Student: A tyrosine on a target strand, with binder phenylalanines resting against it, marks our site on the branched-chain amino acid aminotransferase from Campylobacterota.

The target is: MHPASPLLLETIKIEEGEVFNLPYHQARLDHSRSTLFNAEDPLSLSKIIEAPQKGLYRCRILYDTQLHSIEYIPYVPKKITTLRIIPSNIEYAHKYADREAFDTLLRMNSNVDEIIIEKEGLLTDTTISNIAFYDGGKWVTPVKPLLQGTMRSKLIDEGFLATADITKEALHKYTHVALINAMIGFKILNHYDIRT

The starting nanobody is: EVQLQASGGGFVQPGGSLRLSCAASGSKISFFSIGWFRQAPGKEREFVSAIRSSGGGKSYYADSVKGRFTISRDNSKNTVYLQMNSLRAEDTATYYCAPYAWDREEGEYPYWGQGTQVTVSS

A model of the two together, with the target as the first chain:
Amino acid sequence: MHPASPLLLETIKIEEGEVFNLPYHQARLDHSRSTLFNAEDPLSLSKIIEAPQKGLYRCRILYDTQLHSIEYIPYVPKKITTLRIIPSNIEYAHKYADREAFDTLLRMNSNVDEIIIEKEGLLTDTTISNIAFYDGGKWVTPVKPLLQGTMRSKLIDEGFLATADITKEALHKYTHVALINAMIGFKILNHYDIRT
Amino acid sequence: EVQLQASGGGFVQPGGSLRLSCAASGSKISFFSIGWFRQAPGKEREFVSAIRSSGGGKSYYADSVKGRFTISRDNSKNTVYLQMNSLRAEDTATYYCAPYAWDREEGEYPYWGQGTQVTVSS
Repeated sequence: MHPASPLLLETIKIEEGEVFNLPYHQARLDHSRSTLFNAEDPLSLSKIIEAPQKGLYRCRILYDTQLHSIEYIPYVPKKITTLRIIPSNIEYAHKYADREAFDTLLRMNSNVDEIIIEKEGLLTDTTISNIAFYDGGKWVTPVKPLLQGTMRSKLIDEGFLATADITKEALHKYTHVALINAMIGFKILNHYDIRT
Repeated sequence: EVQLQASGGGFVQPGGSLRLSCAASGSKISFFSIGWFRQAPGKEREFVSAIRSSGGGKSYYADSVKGRFTISRDNSKNTVYLQMNSLRAEDTATYYCAPYAWDREEGEYPYWGQGTQVTVSS
């Protein structure tokens, strides 16, 4: 559920003063503003970001047709070991700042660290990341994610990820799982338990 | 990386005032929204007040302190302040400052640092 003029979010990794993958973030911002708002005037991320020079931060940018805020938040990764597959009809094709639907599903599943959202029998994303599975030869990410993540896009462009439909019934064919987002990059889970 | 240190606590009689300081080192405090939290013995840590990262940033207050506490920011001194007036016994707690995240997206910052004790007693 999204308001007629929703606020959108970019979450950008800043580490030791370096701003990561800025062209992918800029492209997503441009696409969302054009698609949702018919906004074609430039809103340049490189001109508004002033990176803290030491440490690891998520740079949180809230926008619609114009910039609303830029904030820097010291970042410590969430530890994820247990995940549950949950059927849901959530729509998240743009990175809306309103995350109530995800927050509700997590509250209803407080006995796991994260959920994997299943739409029409196909695995998609967690609440915070794209996902990928290793089949013994390559890493495969769902071809229809909830969100076109910036890191996912980069890894596909680089030829690191293949795409396929993935069902919970086929998970036994895969040996490893990775979570993918702008902050963690490509993170293979060393210890995990995926529940149905 | 940014370090935040809370100071300025002490003993005060009911109705009195104190000013707490949250001083930043290792980075400019102007980058960060800052929250004040407090914890009394045997109780959960609770939100007190927050101020957004811009110099004209909006301030937020818990209902229990509205009208009595004022949060402010002085970027030239790399410090956020909490002015506490009309203090009550129930304000007795250890006070902490931390970077404040207005959303609950991945990787909430868990750093609490060393707090400063405020004791309101006659």

How do they meet?

Tutor: That tyrosine is target Y72, met by F31 and F32 of the binder's CDR1 loop. Acidic residues in CDR3 reach target R58, R60 and K95. Numbering runs sequentially along each chain, following no antibody scheme. Every structure and outcome here comes from prediction, not measurement. Each step edits the template, our best binder so far.

Student: What do F32I and Y109I do?

Tutor: Predicted affinity falls. Binder F32 lies against target Y57, Y72 and P74, whereas isoleucine reaches only P74. Binder residue 109 also loses its contact with target P74, so either edit could be responsible.

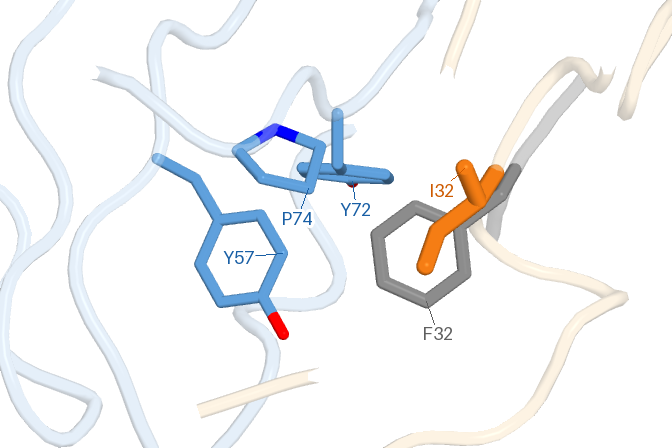
Binder F32I beside target Y57, Y72 and P74, with the old side chain gray, the new one orange and target residues blue. The close-ups each come from a single predicted structure, whose polar contacts are dashed; the text counts only contacts that most of the models share.

Student: And F32I with P99G?

Tutor: Predicted affinity falls sharply, and no reliable pose emerges. Both original residues touch target P74. Glycine may also loosen CDR3 where proline restrains it.

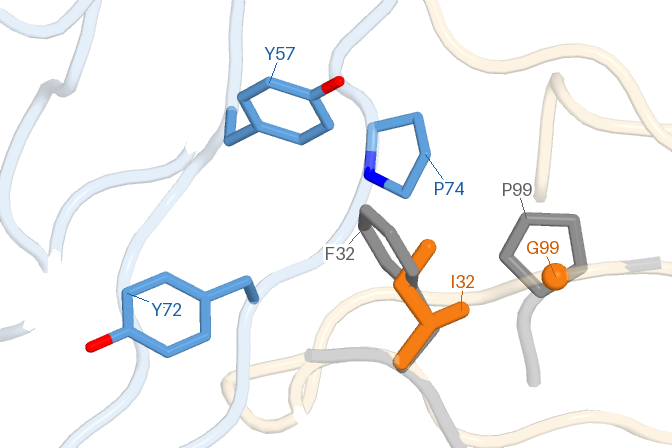
F32I and P99G laid onto the template's pose, near target Y57, Y72 and P74.

Student: What about F32Y and A101R?

Tutor: Predicted affinity falls. The binder shifts, and its Y32 keeps target Y72 but trades Y57 and P74 for P52. Binder R101 touches target I73, as alanine does, while binder R52 loses its salt bridge to target E71.

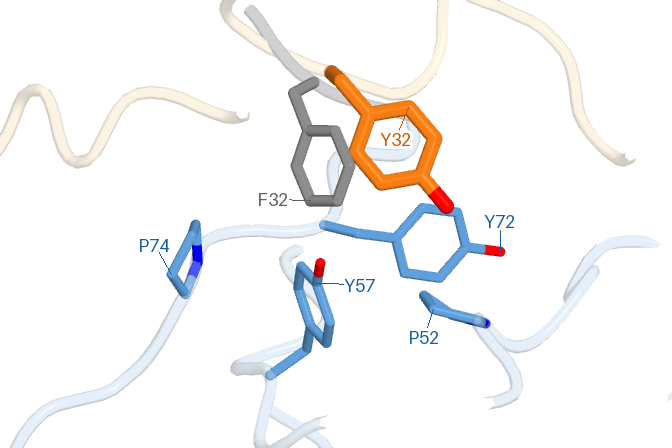
F32Y among target P52, Y57, Y72 and P74.

Student: Suppose F31L accompanies F32I?

Tutor: There is a fall in predicted affinity. Binder L31 gives up target E50 and A51, and binder I32 retains only target P74. These aliphatic side chains seem to cover the patch less well than rings.

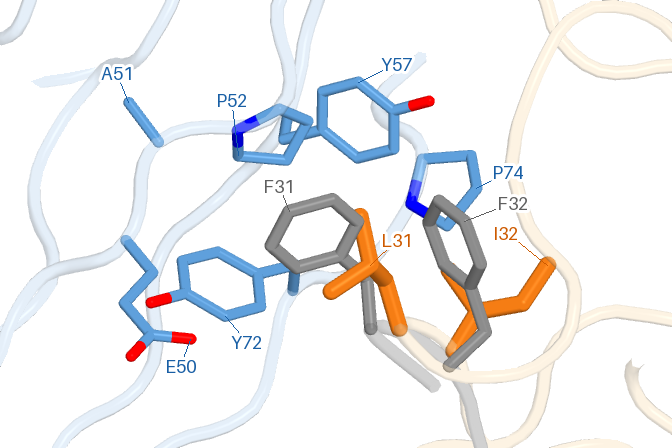
F31L and F32I with target E50, A51, P52, Y57, Y72 and P74.

Student: How do K28H and D103E fare?

Tutor: Predicted affinity falls steeply, leaving the pose uncertain. In the template, binder K28 pairs with target E50, and binder D103 with target R58 and R60. Histidine is mostly neutral, and glutamate may be too long for those arginines.

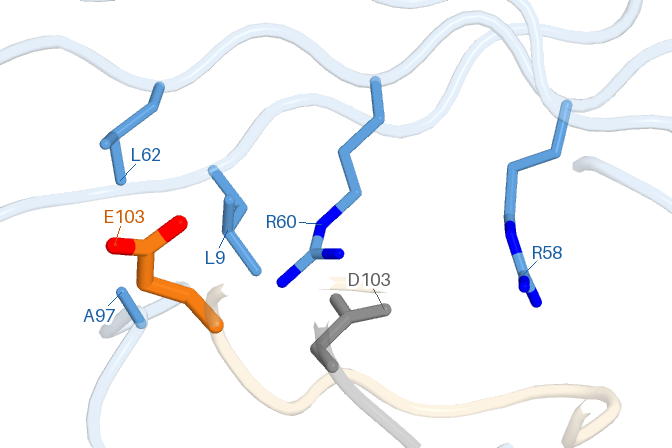
D103E near target L9, R58 and R60.

Student: What follows from S27A and F32R?

Tutor: A large fall in predicted affinity, with no dependable placement. Binder S27 only grazes target P52, so the likelier cause is a charge replacing the ring among the target's tyrosines, though this step cannot separate the edits.

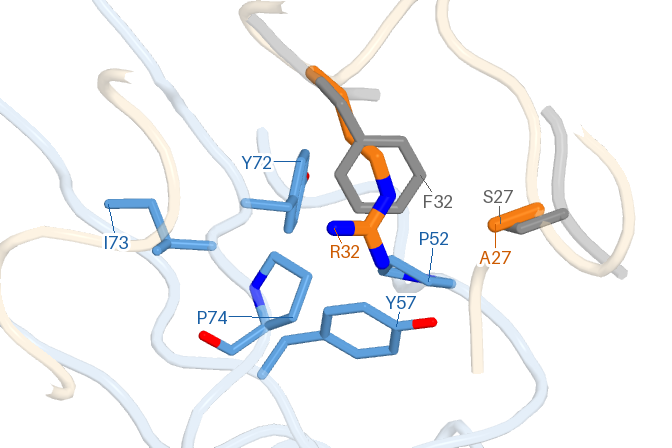
S27A and F32R laid onto the template's pose, near target P52, Y57, Y72 and P74.

Student: And S27T with F31Y?

Tutor: Predicted affinity rises, and both edits enter the template. Binder T27 gains a hydrogen bond to target Y57. Binder Y31 rests against target P52, Y57 and Y72, and bonds backbone to backbone with Y72. These gains apparently outweigh lost salt bridges to target E50 and E71.

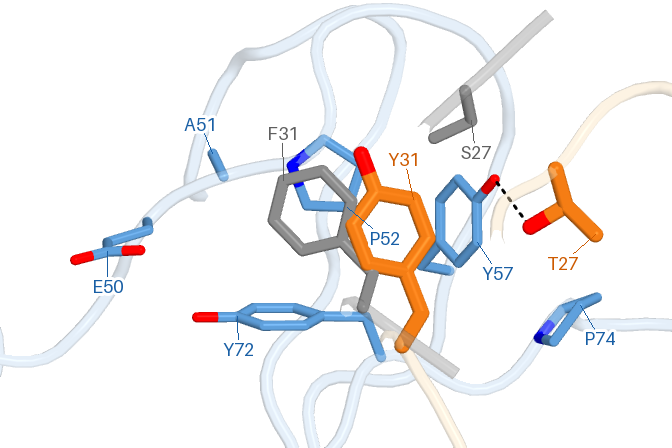
S27T and F31Y with target P52, Y57 and Y72.

Student: What happens with Y31R and G107Y?

Tutor: Predicted affinity falls a long way. Binder R31 still touches target Y72, but loses the backbone bond and the packing with P52 and Y57. Binder Y107 merely brushes target V76, seemingly offering little in return.

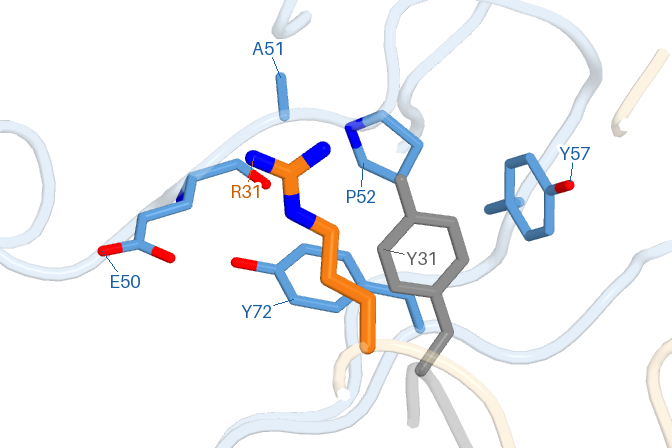
Y31R beside target P52, Y57 and Y72.

Student: How about F32Y with R104G?

Tutor: Predicted affinity falls heavily. Binder Y32 leaves target I73 and P74 for P52, the pose shifts, and binder T27 and Y31 lose target Y57. Binder R104 has little contact to lose. Both steps containing F32Y move the binder, suggesting that the added hydroxyl fits poorly, although neither isolates it.

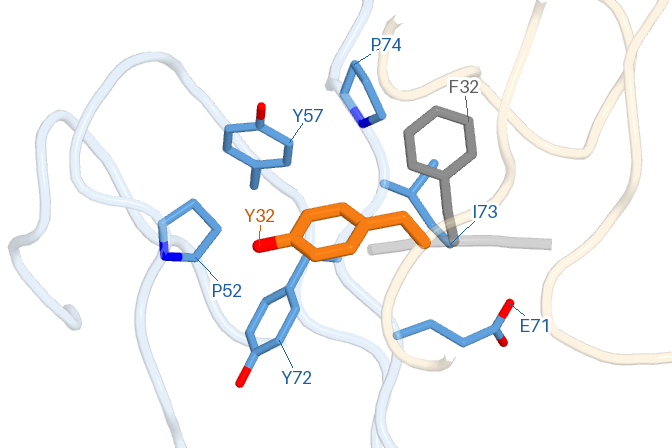
F32Y with target P52, Y57, Y72, I73 and P74.

Student: What do Y31I and E105D give?

Tutor: A steep fall in predicted affinity, without a trustworthy pose. Isoleucine removes the ring that meets target P52, Y57 and Y72, while aspartate shortens the acid paired with target R58. This step alone cannot say which matters.

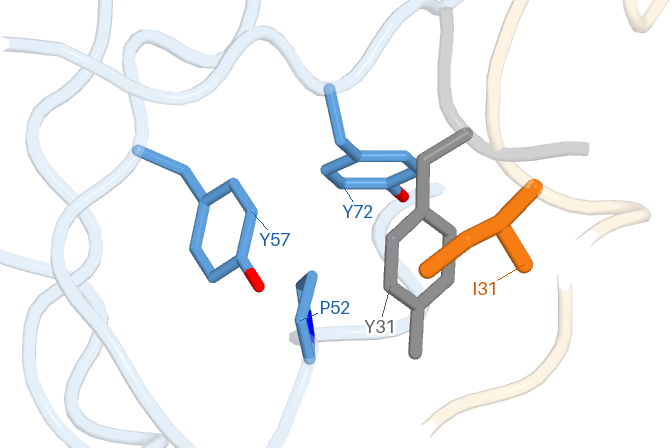
Y31I near target P52, Y57 and Y72.

Student: And E105I with E108D?

Tutor: Predicted affinity falls sharply. Binder I105 lies against target R58 but cannot form glutamate's salt bridge, and binder D108 hardly reaches target Y75. Binder T27 and Y31 also lose target Y57. Removing an acid from this basic patch is plausibly costly.

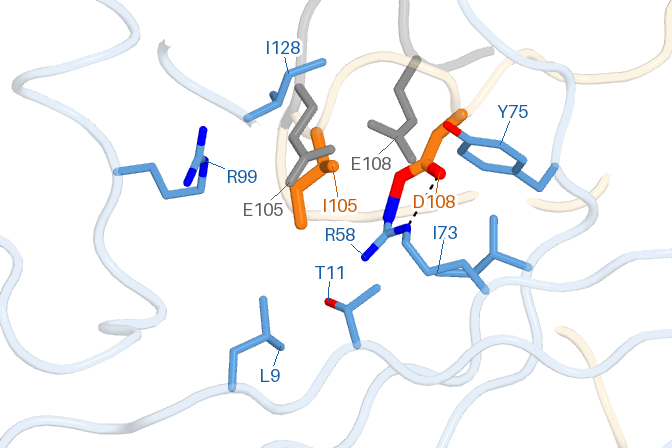
E105I and E108D with target R58, Y75 and R99.

Student: What about S33Y and S53Q?

Tutor: Predicted affinity falls by a wide margin. Both binder serines hydrogen-bond to target E71 through their side chains. Binder Y33 keeps the backbone bond and adds packing, but those side-chain bonds vanish, and Q53 makes only glancing contact. Small hydroxyl residues seem to suit this spot.

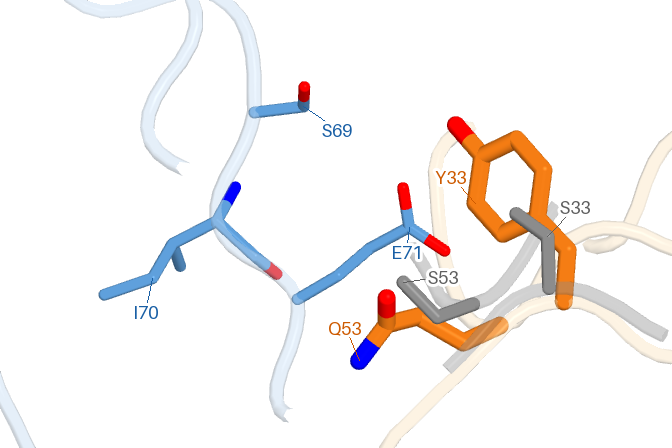
S33Y and S53Q beside target S69, I70 and E71.

Student: Suppose the edits are W102E and E105D?

Tutor: Predicted affinity rises, making this the template. Binder residue 105 exchanges target R58 for salt bridges to K95 and R99 and a hydrogen bond to T11. Binder D103 gains a backbone hydrogen bond to target R58. Binder residue 102 makes little contact before or after, so the contacts point to the shorter acid, though credit belongs to the pair. Since E105D is tolerated here, Y31I looks the likelier cause of their earlier joint fall.

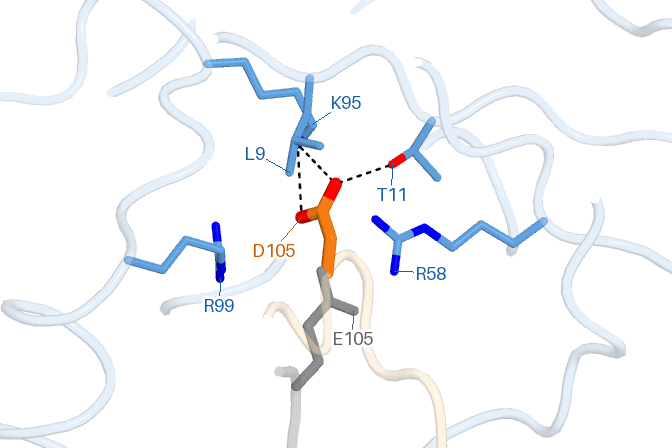
E105D with the old binder laid onto the new pose, near target T11, R58, K95 and R99.

Student: How do Y31M and A101S fare?

Tutor: Predicted affinity falls greatly, and the binder cannot be placed with confidence. Flexible methionine may be a poor substitute for the ring against target Y57 and Y72, while serine adds polarity where binder A101 touches target R60.

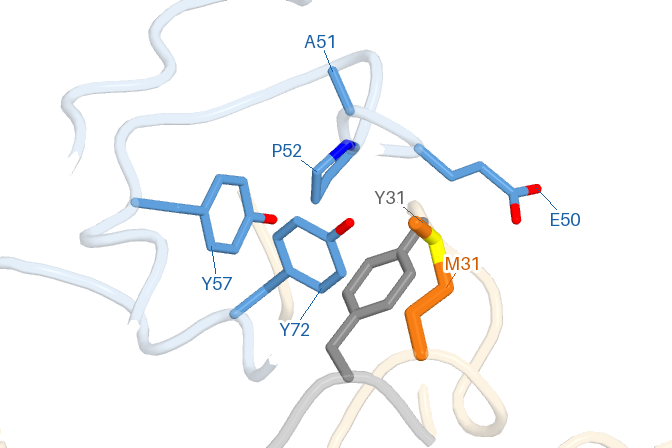
Y31M among target P52, Y57 and Y72.

Student: And A101P with E108K?

Tutor: Predicted affinity falls steeply. Binder residue 101 loses target R60, binder K108 finds no steady partner, and binder D105 loses its bridge to target R99. Proline may distort the loop, and lysine may be unwelcome near a basic surface.

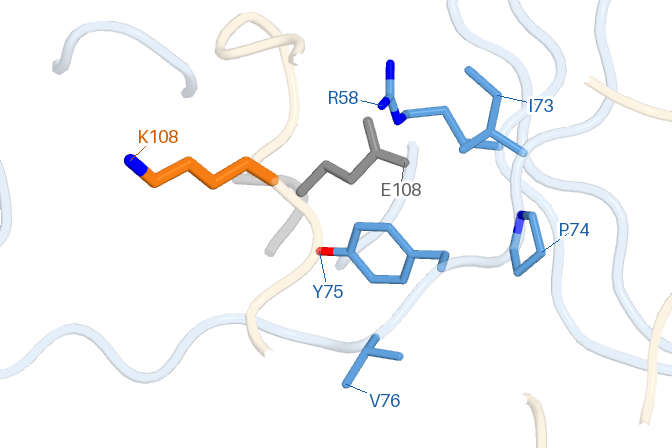
E108K near target R58, Y75 and V76.

Student: What comes of R104L and G107I?

Tutor: A large fall in predicted affinity. Both original residues only skim the target. Binder L104 picks up target I73 and binder I107 makes no lasting contact, while binder D105 loses target T11 and K95. The edits may disturb the loop shape that positions the acids.

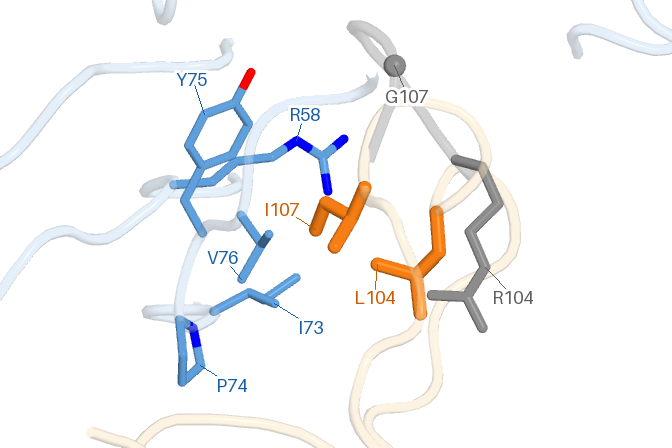
R104L and G107I with the old binder laid onto the new pose, near target R58, I73, Y75 and V76.

Student: What about F32V and D105T?

Tutor: Predicted affinity falls sharply, with no credible pose to inspect. Valine probably cannot span target Y72, I73 and P74, and threonine lacks the charge to pair with target K95 and R99.

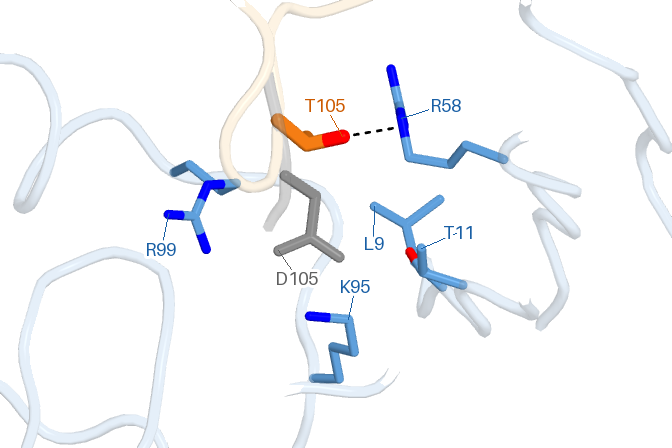
D105T near target T11, K95 and R99.

Student: And Y31F with S53G?

Tutor: Predicted affinity falls. Binder F31 keeps tyrosine's contacts, including the backbone bond, whereas binder G53 loses the hydrogen bond and packing with target E71. Binder D103 also loses its backbone bond to target R58. The missing serine is the likelier cause, though it is not isolated.

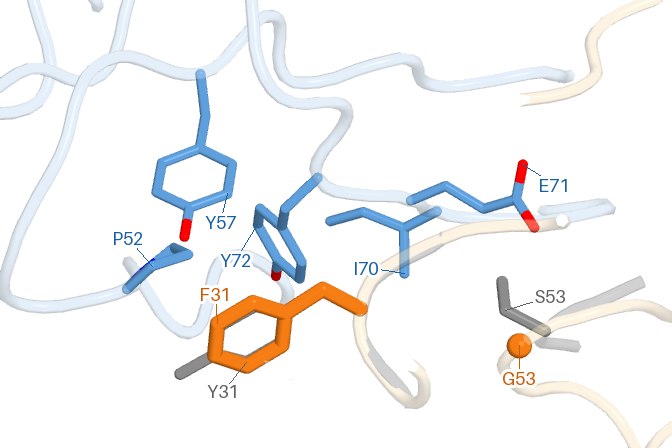
Y31F and S53G with target P52, Y57, E71 and Y72.

Student: Which design is best overall?

Tutor: The one carrying S27T, F31Y, W102E and E105D. Its predicted affinity is far above the start's, and its interface is modelled with confidence.

Its sequence is: EVQLQASGGGFVQPGGSLRLSCAASGTKISYFSIGWFRQAPGKEREFVSAIRSSGGGKSYYADSVKGRFTISRDNSKNTVYLQMNSLRAEDTATYYCAPYAEDRDEGEYPYWGQGTQVTVSS

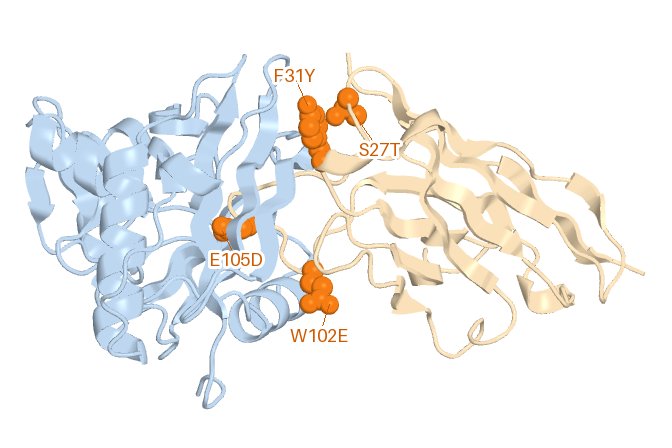
The whole final complex, with the target pale blue, the binder pale orange and side chains that differ from the start as orange spheres.

Student: So what does this target want from a binder?

Tutor: The predictions favor aromatic rings over target P52, Y57, Y72 and P74: tyrosine at binder position 31 and phenylalanine at 32, with threonine at 27 bonding to target Y57. They favor serines at binder 33 and 53 for target E71. In CDR3 they favor short acids, binder D103 for target R58 and R60 and binder D105 for target T11, K95 and R99. Binder A101 fits against target R60, and binder E106, never edited, reaches target K95 and N181 to M183.

Because the edits come in pairs, these individual preferences remain inferences. With that caution, the predictions argue against nonaromatic residues at binder 31 or 32, tyrosine at 32, replacing the serines at 33 and 53, removing the charge at 105, and proline, glycine or bulky substitutions that could reshape CDR3.